User: How does a nanobody grip a helical surface where greasy and aromatic side chains lie among acids and lysines? It has to cover the former without stranding the charges away from water. The target is a nucleotidyltransferase domain-containing protein from Chitiniphilus.

Target sequence: MSMEISNTWRRNELKVKLESLSDRGYQERVWVEGIMPHGVVHDDFDLAVHFIFDDTDLADDIQSCIGEFLFNQYEVDCVALVVKSIDVVFDRYGINRSDGFYIKTPEWDDVVFYAGKALSKLNELDEK

Starting nanobody: EVQLVESGGGLVQAGGSLRLSCVASGITIGSDGFAWYRQPPGNERDWVATIIDSKITYADSVKGRFTVSRDNAKNTLYLQMNSLEPEDTATYYCWDITNDIWGQGTLVTVSS

The predicted pose of the binder on its target:
Amino acid sequence: MSMEISNTWRRNELKVKLESLSDRGYQERVWVEGIMPHGVVHDDFDLAVHFIFDDTDLADDIQSCIGEFLFNQYEVDCVALVVKSIDVVFDRYGINRSDGFYIKTPEWDDVVFYAGKALSKLNELDEK
Amino acid sequence: EVQLVESGGGLVQAGGSLRLSCVASGITIGSDGFAWYRQPPGNERDWVATIIDSKITYADSVKGRFTVSRDNAKNTLYLQMNSLEPEDTATYYCWDITNDIWGQGTLVTVSS
């Protein structure tokens, strides 16, 4: 059975967000200190939040993303853990804190870990 | 070392019920995301259900017939399968999503 998706742009954007969510050094340098990578005008945690919670159905109906920018349920399960880990942070601390605040919370360890695992799964399936 | 061991599979007639178990060692079931998948003979693994914290989601083909539960005291994840149909014949696996660890599987055969 071939794996097909209709929106490679969104898939690439998801991988970029997962990469940033999984990289504490990037979060400190870029989100907190404002030192943007070459060619990047702005990046922060809020862009990942909007992508997950507002721009896509990842938070509301992740199953519907299969065929759009997720290949299968394996990817859904991995990304669902990322979404849940962010929900845990917001449930505990609210949604109106600075990026520097969020990344220093104990619960942020799960965000970093699950984002890395999800990115690995997407990369694995892209290589097939 | 994390290990998952499924059990409870067997031969059952259509309309019957089975309860599968997935016993974990080296990890606490209640702290991770877990899923049940199944592999029909000669086919790819199909998703059955996922549990993350208290939220459980089911594939449309099993919704209303299958129920996931867990017993934290026994470190065990369960799949209760009711109203079984021949199409449910498969090897059933549990998956620790966080650690990417699979059990060995347990075979369920549903005869008509």

Expert: The structures and binding effects discussed here are all computed, not measured. Numbering is sequential along each chain, not an antibody scheme.

At the start, the nanobody's framework residues Tyr37 and Trp102 lie against target Tyr74, as does Trp95 of CDR3, while Trp47 meets target Gln63 and Gln73. CDR2 and CDR3 cover the target's stretch from Asp77 to Lys84, and CDR3 also reaches Phe113 and Tyr114. Each step edits the best nanobody so far, the parent sequence.

User: The first step combines G33Y, A35V and I52V. In CDR1, Gly33 grazes target Leu81 and Ala35 grazes Asp77; in CDR2, Ile52 rests on Ala80, Leu81 and Lys84. What happens?

Expert: Predicted affinity decreases sharply, and the parent stays. The complex cannot be modelled with confidence, so contacts offer no explanation.

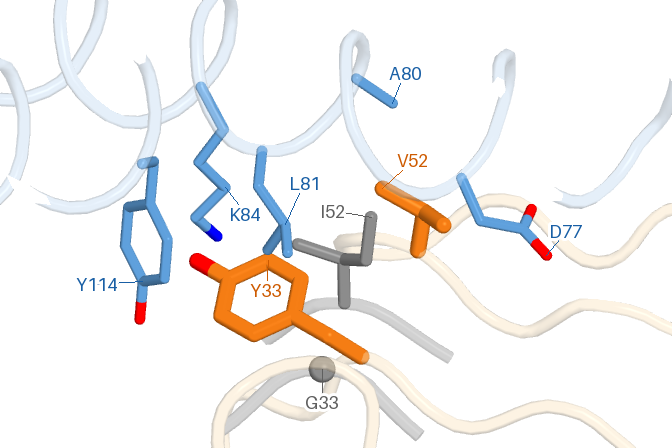
I52V and G33Y near target Ala80, Leu81 and Lys84, with old side chains gray, new ones orange and target residues blue. Only one of the repeated predictions is pictured each time, with dashes for its possible hydrogen bonds; the description keeps to bonds found in a majority of the models.

User: What about G33P and I52M, at those same positions beside target Leu81?

Expert: The pair underperforms badly in silico. Pro33 does press on Leu81, but Met52 keeps only Ala80. The nanobody also loses Tyr37's hydrogen bond to Asp77 and Ile97's contact with Cys78. A stiffer backbone or a more flexible side chain could have disturbed the fit.

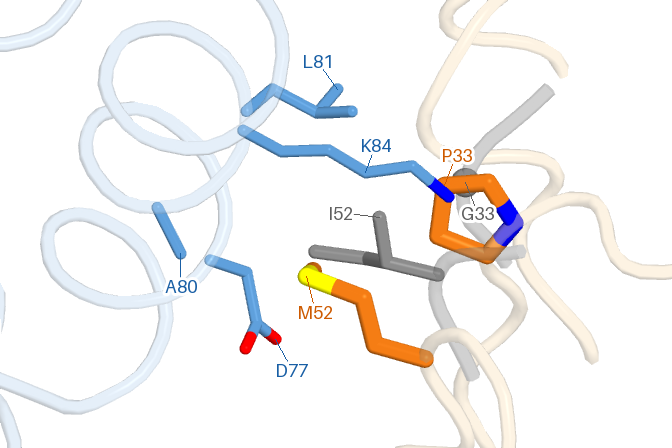
I52M and G33P with target Asp77, Ala80, Leu81 and Lys84.

User: Next come G33I, T50S and D100E. Gly33 skims target Leu81, Thr50 in CDR2 both touches and hydrogen-bonds to Asp77, and Asp100 in CDR3 just reaches Lys121.

Expert: There is a large decrease in predicted affinity. No reliable pose emerges, and the three edits cannot be separated.

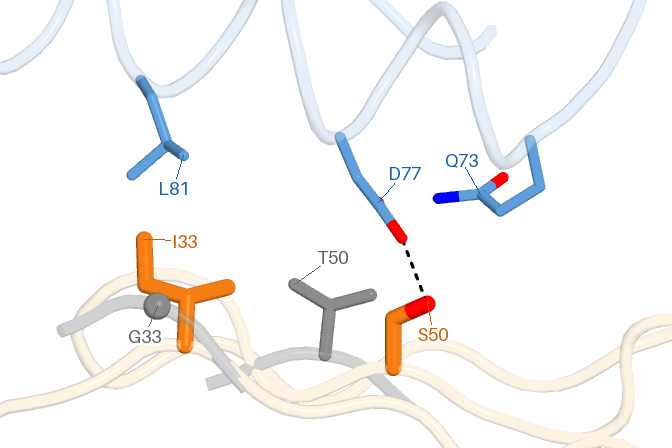
T50S and G33I with target Gln73, Asp77 and Leu81.

User: And I52E, W95M and I97N? Ile52 covers target Ala80, Leu81 and Lys84, Trp95 meets Tyr74 and Asp77, and Ile97 in CDR3 sits on Asp77, Cys78 and Leu81.

Expert: This variant underperforms by a wide margin in silico. Its placement is uncertain, but putting polar groups in place of two isoleucines and shrinking an aromatic plausibly removes much of the hydrophobic contact.

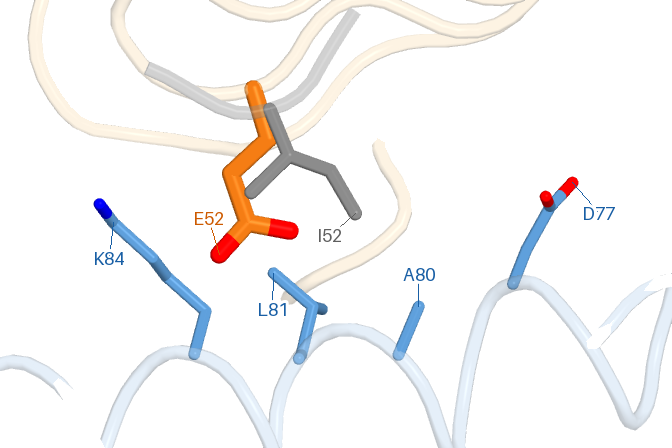
I52E laid onto the earlier design's pose, with target Asp77, Ala80, Leu81 and Lys84.

User: What does T50Q do alone, given that Thr50 nestles against target Asp77 and hydrogen-bonds to it?

Expert: Predicted affinity decreases. Gln50 keeps the hydrogen bond but loses the close packing, and new contacts from Trp95 to target Cys78 and Thr98 to Tyr114 do not compensate. Threonine's compact shape probably matters alongside its hydroxyl.

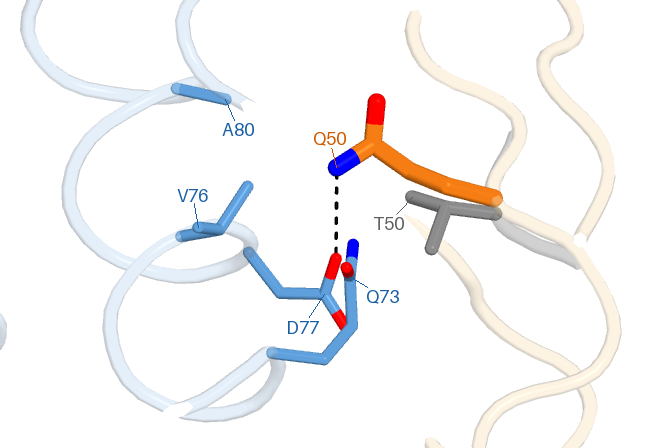
T50Q with target Gln73, Val76, Asp77 and Ala80.

User: Now S31K in CDR1 and I56V in CDR2. Neither old residue makes a lasting contact with the target.

Expert: The pair outperforms the parent in silico and becomes the new parent sequence. Lys31 only brushes target Tyr114 and Val56 makes no stable contact, so the contacts leave the gain unexplained.

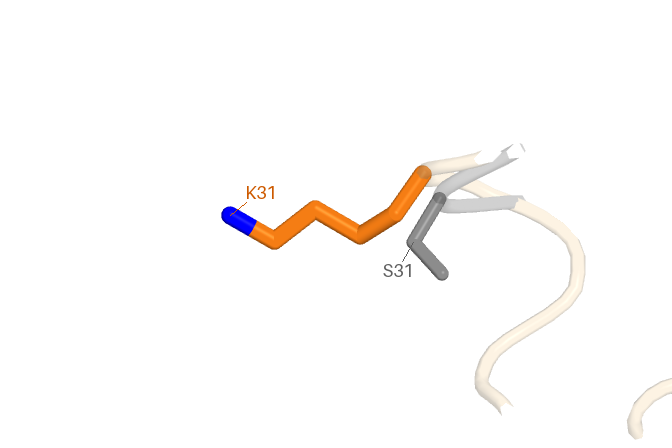
S31K, with no target residue close enough to be drawn.

User: How does A35F fare, where alanine only grazes target Asp77?

Expert: Predicted affinity decreases steeply, so the edit is dropped. Phe35 lies against Asp77, while Thr50 loses its packing there. Thr98 stops packing against target Tyr114, although it and Asp32 gain hydrogen bonds to that residue, and a salt bridge the parent makes from Asp100 to Lys121 disappears. The ring likely crowds a tight spot and shifts its neighbours.

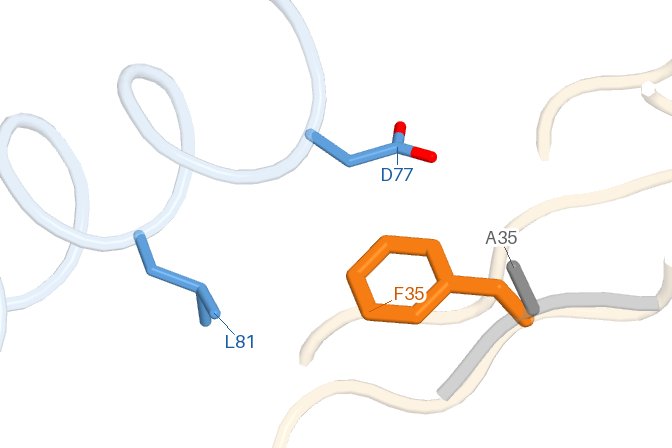
A35F with target Asp77 and Leu81.

User: What about T98L in CDR3? Thr98 lies against target Phe113 and Tyr114.

Expert: Predicted affinity is essentially unchanged, and the parent stays. Leu98 keeps both aromatics and adds Lys117, while the nanobody's Asp32 gains a hydrogen bond to Tyr114. The position seems to have room for a larger hydrophobe, but extra contact does not guarantee a gain.

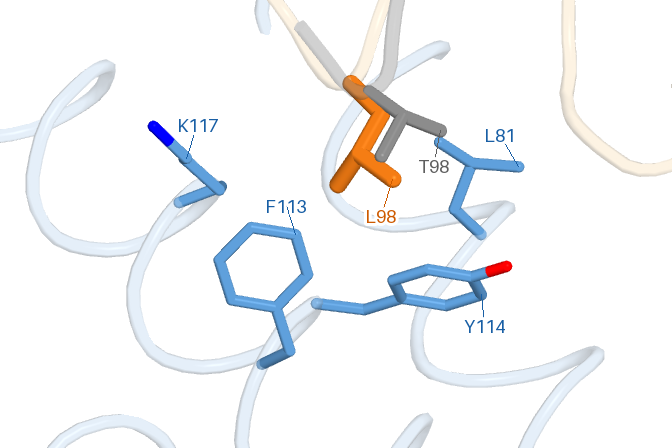
T98L with target Leu81, Phe113, Tyr114 and Lys117.

User: And G33Q by itself, at the glycine that skims target Leu81?

Expert: It underperforms in silico. Gln33 packs against Leu81 and Thr98 gains a hydrogen bond to Tyr114, but three nanobody contacts go: Asp53 with Lys84, Thr98 with Phe113, and Asp100 with Lys121. A side chain here may prop the loops away from the target.

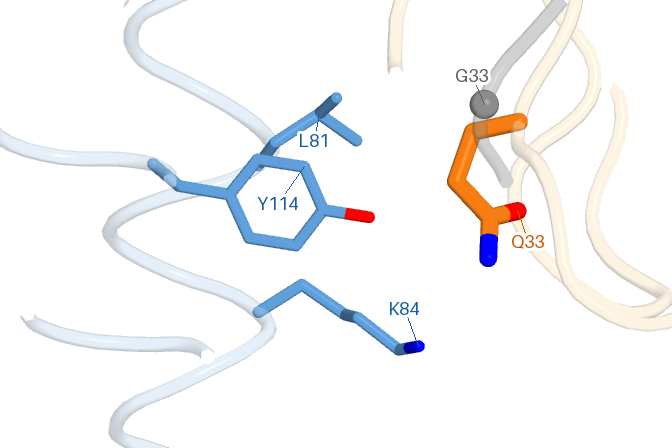
G33Q with target Leu81, Lys84 and Tyr114.

User: The next step brings D53G, K55T and T98I. In CDR2, Asp53 touches target Lys84 and forms a salt bridge with it, while Lys55 has no regular partner. Thr98 rests on Phe113 and Tyr114.

Expert: Predicted affinity increases, and all three edits enter the parent sequence. Gly53 and Thr55 make no persistent contact, but Ile98 spans target Leu81, Phe113, Tyr114 and Lys117, and the nanobody's Lys31 now pairs with Asp110. Isoleucine's reach to Leu81, which leucine lacks, may help, though no edit is isolated. The Lys84 salt bridge appears dispensable in this combination.

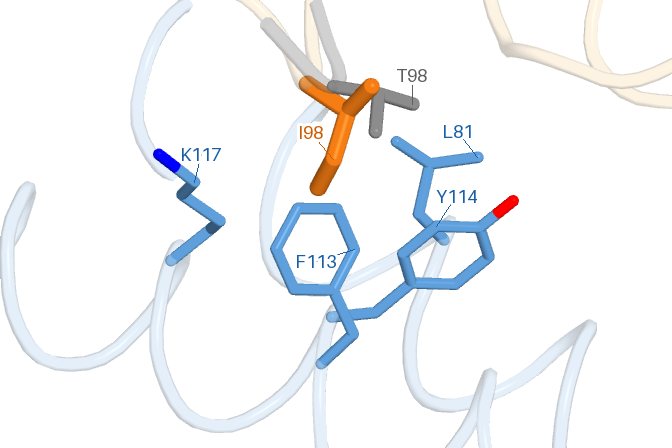
T98I with target Leu81, Phe113, Tyr114 and Lys117.

User: What does I52W do to the position covering target Ala80, Leu81 and Lys84?

Expert: It brings a large decrease in predicted affinity. Trp52 keeps Leu81 and Lys84 and reaches Ser85 and Tyr114, but leaves Ala80. The indole is probably too bulky to settle where isoleucine does.

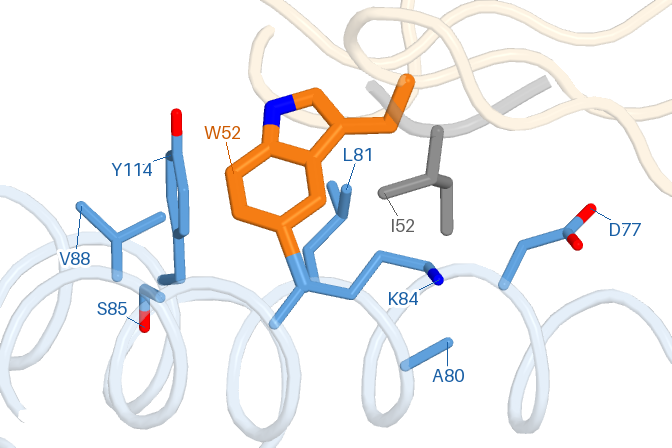
I52W with target Ala80, Leu81, Lys84, Ser85 and Tyr114.

User: Consider K31W, G33S and I52L together. Lys31 forms a salt bridge with target Asp110, Gly33 grazes Leu81, and Ile52 contacts Ala80, Leu81 and Lys84.

Expert: They heavily underperform the parent in silico. Trp31 finds no stable partner, Ser33 still only grazes Leu81, and Leu52 lets go of Lys84. Ile98 also loses target Lys117, and Asp100 moves away from Lys121 and Glu124. Losing two salt bridges and some packing could explain it, but no single edit can be blamed.

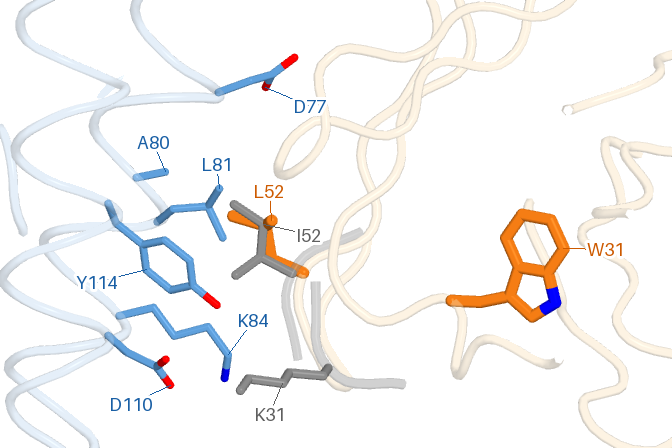
I52L and K31W with target Ala80, Leu81, Lys84 and Asp110.

User: What about D100Q? Asp100 forms a salt bridge with target Lys121 and also sits close to Glu124.

Expert: The variant outperforms in silico and takes over as the parent sequence. Gln100 hydrogen-bonds to Lys121, though Trp95 loses its contact with Asp77. A neutral amide can engage the lysine without repelling the neighbouring glutamate, which likely outweighs giving up the salt bridge.

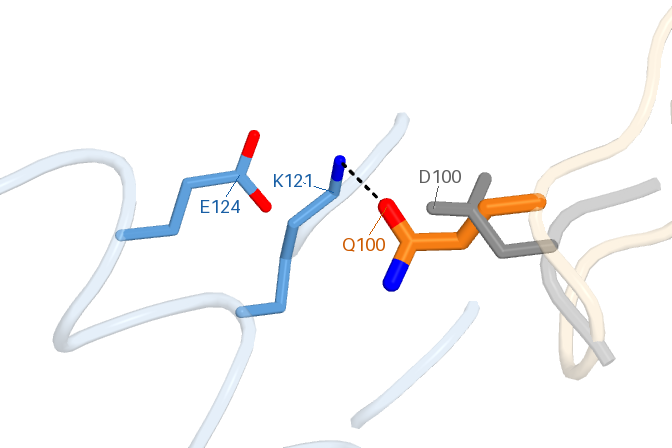
D100Q with target Lys121 and Glu124.

User: Next are I97P and I98R. Ile97 covers target Asp77, Cys78 and Leu81, and Ile98 covers Leu81, Phe113, Tyr114 and Lys117.

Expert: Predicted affinity decreases greatly, and the parent is kept. Pro97 loses Cys78 and Arg98 retains only the two aromatics, although Tyr37 gains a hydrogen bond to Asp77. Proline may distort the loop, and arginine brings positive charge near Lys117; either could contribute.

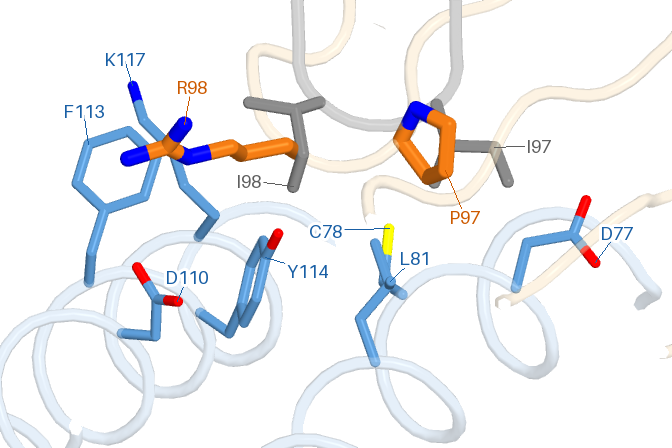
I98R and I97P with target Cys78, Leu81, Phe113, Tyr114 and Lys117.

User: And I52P with I97L? These isoleucines share target Leu81, with Ile52 also on Ala80 and Lys84, and Ile97 on Asp77 and Cys78.

Expert: The pair underperforms severely in silico. Without a trustworthy pose, the contacts cannot say why.

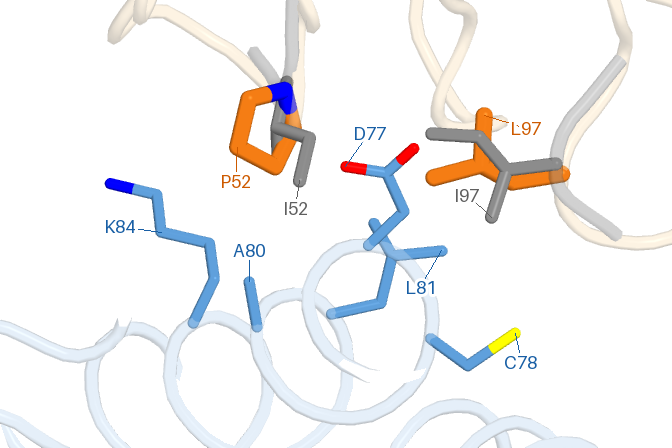
I97L and I52P with target Asp77, Cys78, Ala80, Leu81 and Lys84.

User: What happens with I98T and Q100D? Ile98 touches target Leu81, Phe113, Tyr114 and Lys117, and Gln100 hydrogen-bonds to Lys121.

Expert: Predicted affinity decreases, so neither reversion is kept. Thr98 gives up Leu81 and Lys117, and Asp100 regains its salt bridge along with the like charge near Glu124. Restored contacts from Tyr37 and Trp95 to target Asp77 do not offset this. The result fits the earlier preference for Gln100, and so does not establish Ile98's own contribution.

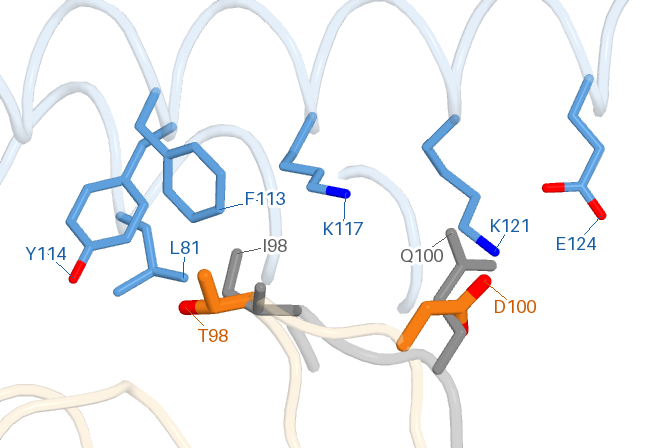
I98T and Q100D with target Leu81, Phe113, Tyr114, Lys117, Lys121 and Glu124.

User: Now I52E and I98Q. Ile52 meets target Ala80, Leu81 and Lys84, while Ile98 links Leu81 to Phe113, Tyr114 and Lys117.

Expert: The decrease in predicted affinity is large. No dependable binding mode is found, but polar groups on both sides of Leu81 would presumably suit it poorly, even with Lys84 nearby for the glutamate.

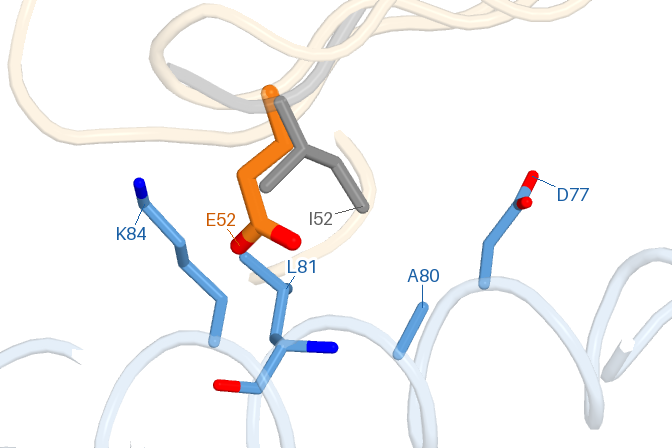
I52E laid onto the earlier design's pose, beside target Ala80, Leu81 and Lys84.

User: How about D32H and T50G? Asp32 in CDR1 hydrogen-bonds to target Tyr114, and Thr50 both packs against and hydrogen-bonds to Asp77.

Expert: In silico, this variant markedly underperforms. His32 preserves the bond to Tyr114, whereas Gly50 loses hold of Asp77, though Tyr37 picks up a hydrogen bond there. Losing the threonine is the likelier cause, but histidine may contribute.

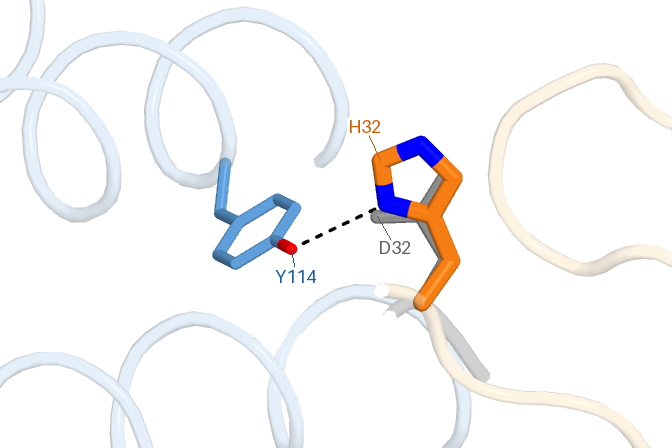
D32H with target Tyr114.

User: What does I97M do, where isoleucine sits on target Asp77, Cys78 and Leu81?

Expert: Predicted affinity decreases sharply, and the parent stays. Met97 keeps Asp77 and Leu81 but loses Cys78. Being hydrophobic is apparently not enough: isoleucine's branched, less flexible shape probably fills this spot better.

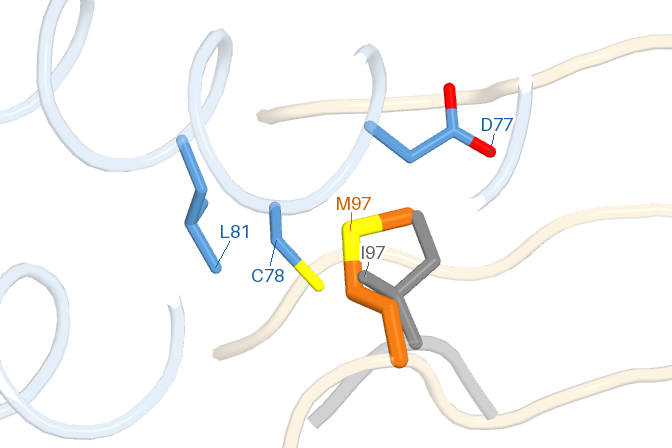
I97M with target Asp77, Cys78 and Leu81.

User: Which design comes out best overall?

Expert: The one carrying S31K, D53G, K55T, I56V, T98I and D100Q. It far outperforms the starting nanobody in silico, and its interface is predicted with confidence.

Final sequence: EVQLVESGGGLVQAGGSLRLSCVASGITIGKDGFAWYRQPPGNERDWVATIIGSTVTYADSVKGRFTVSRDNAKNTLYLQMNSLEPEDTATYYCWDIINQIWGQGTLVTVSS

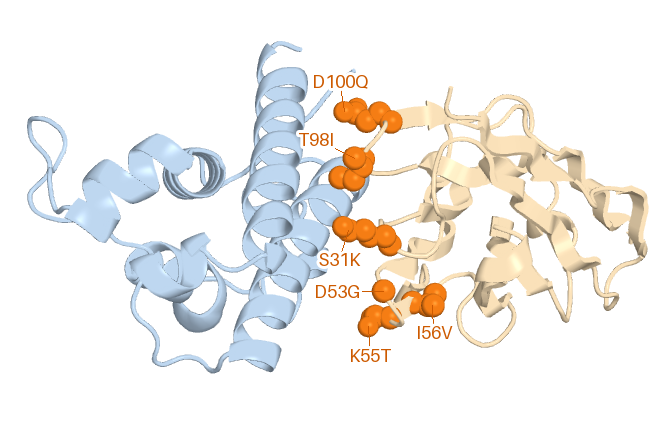
The whole final complex, with the target pale blue, the nanobody pale orange and side chains that differ from the start as orange spheres.

User: So what does this target want from a binder?

Expert: The predictions favor compact, branched hydrophobes around target Leu81. The nanobody's Ile52 also covers Ala80 and Lys84, Ile97 covers Asp77 and Cys78, and Ile98 extends to Phe113, Tyr114 and Lys117. Every variant replacing Ile52 or Ile97 underperforms, though only I52W and I97M stand alone; position 98 looks more tolerant. The nanobody's aromatics Tyr37, Trp95 and Trp102 surround target Tyr74, and Trp47 meets Gln63 and Gln73, but their individual worth is untested.

Among polar contacts, the predictions favor a compact hydrogen-bond donor, Thr50, at target Asp77, and a neutral amide, Gln100, beside Lys121 and Glu124. The best design also pairs Lys31 with target Asp110 and Asp32 with Tyr114, though neither is tested alone.

They argue against enlarging the nanobody's Gly33 or Ala35, putting bulky or polar groups in place of the isoleucines, and placing an acid near target Glu124. Here, side-chain shape and neighbouring charges appear to matter more for predicted affinity than simply touching more of the target.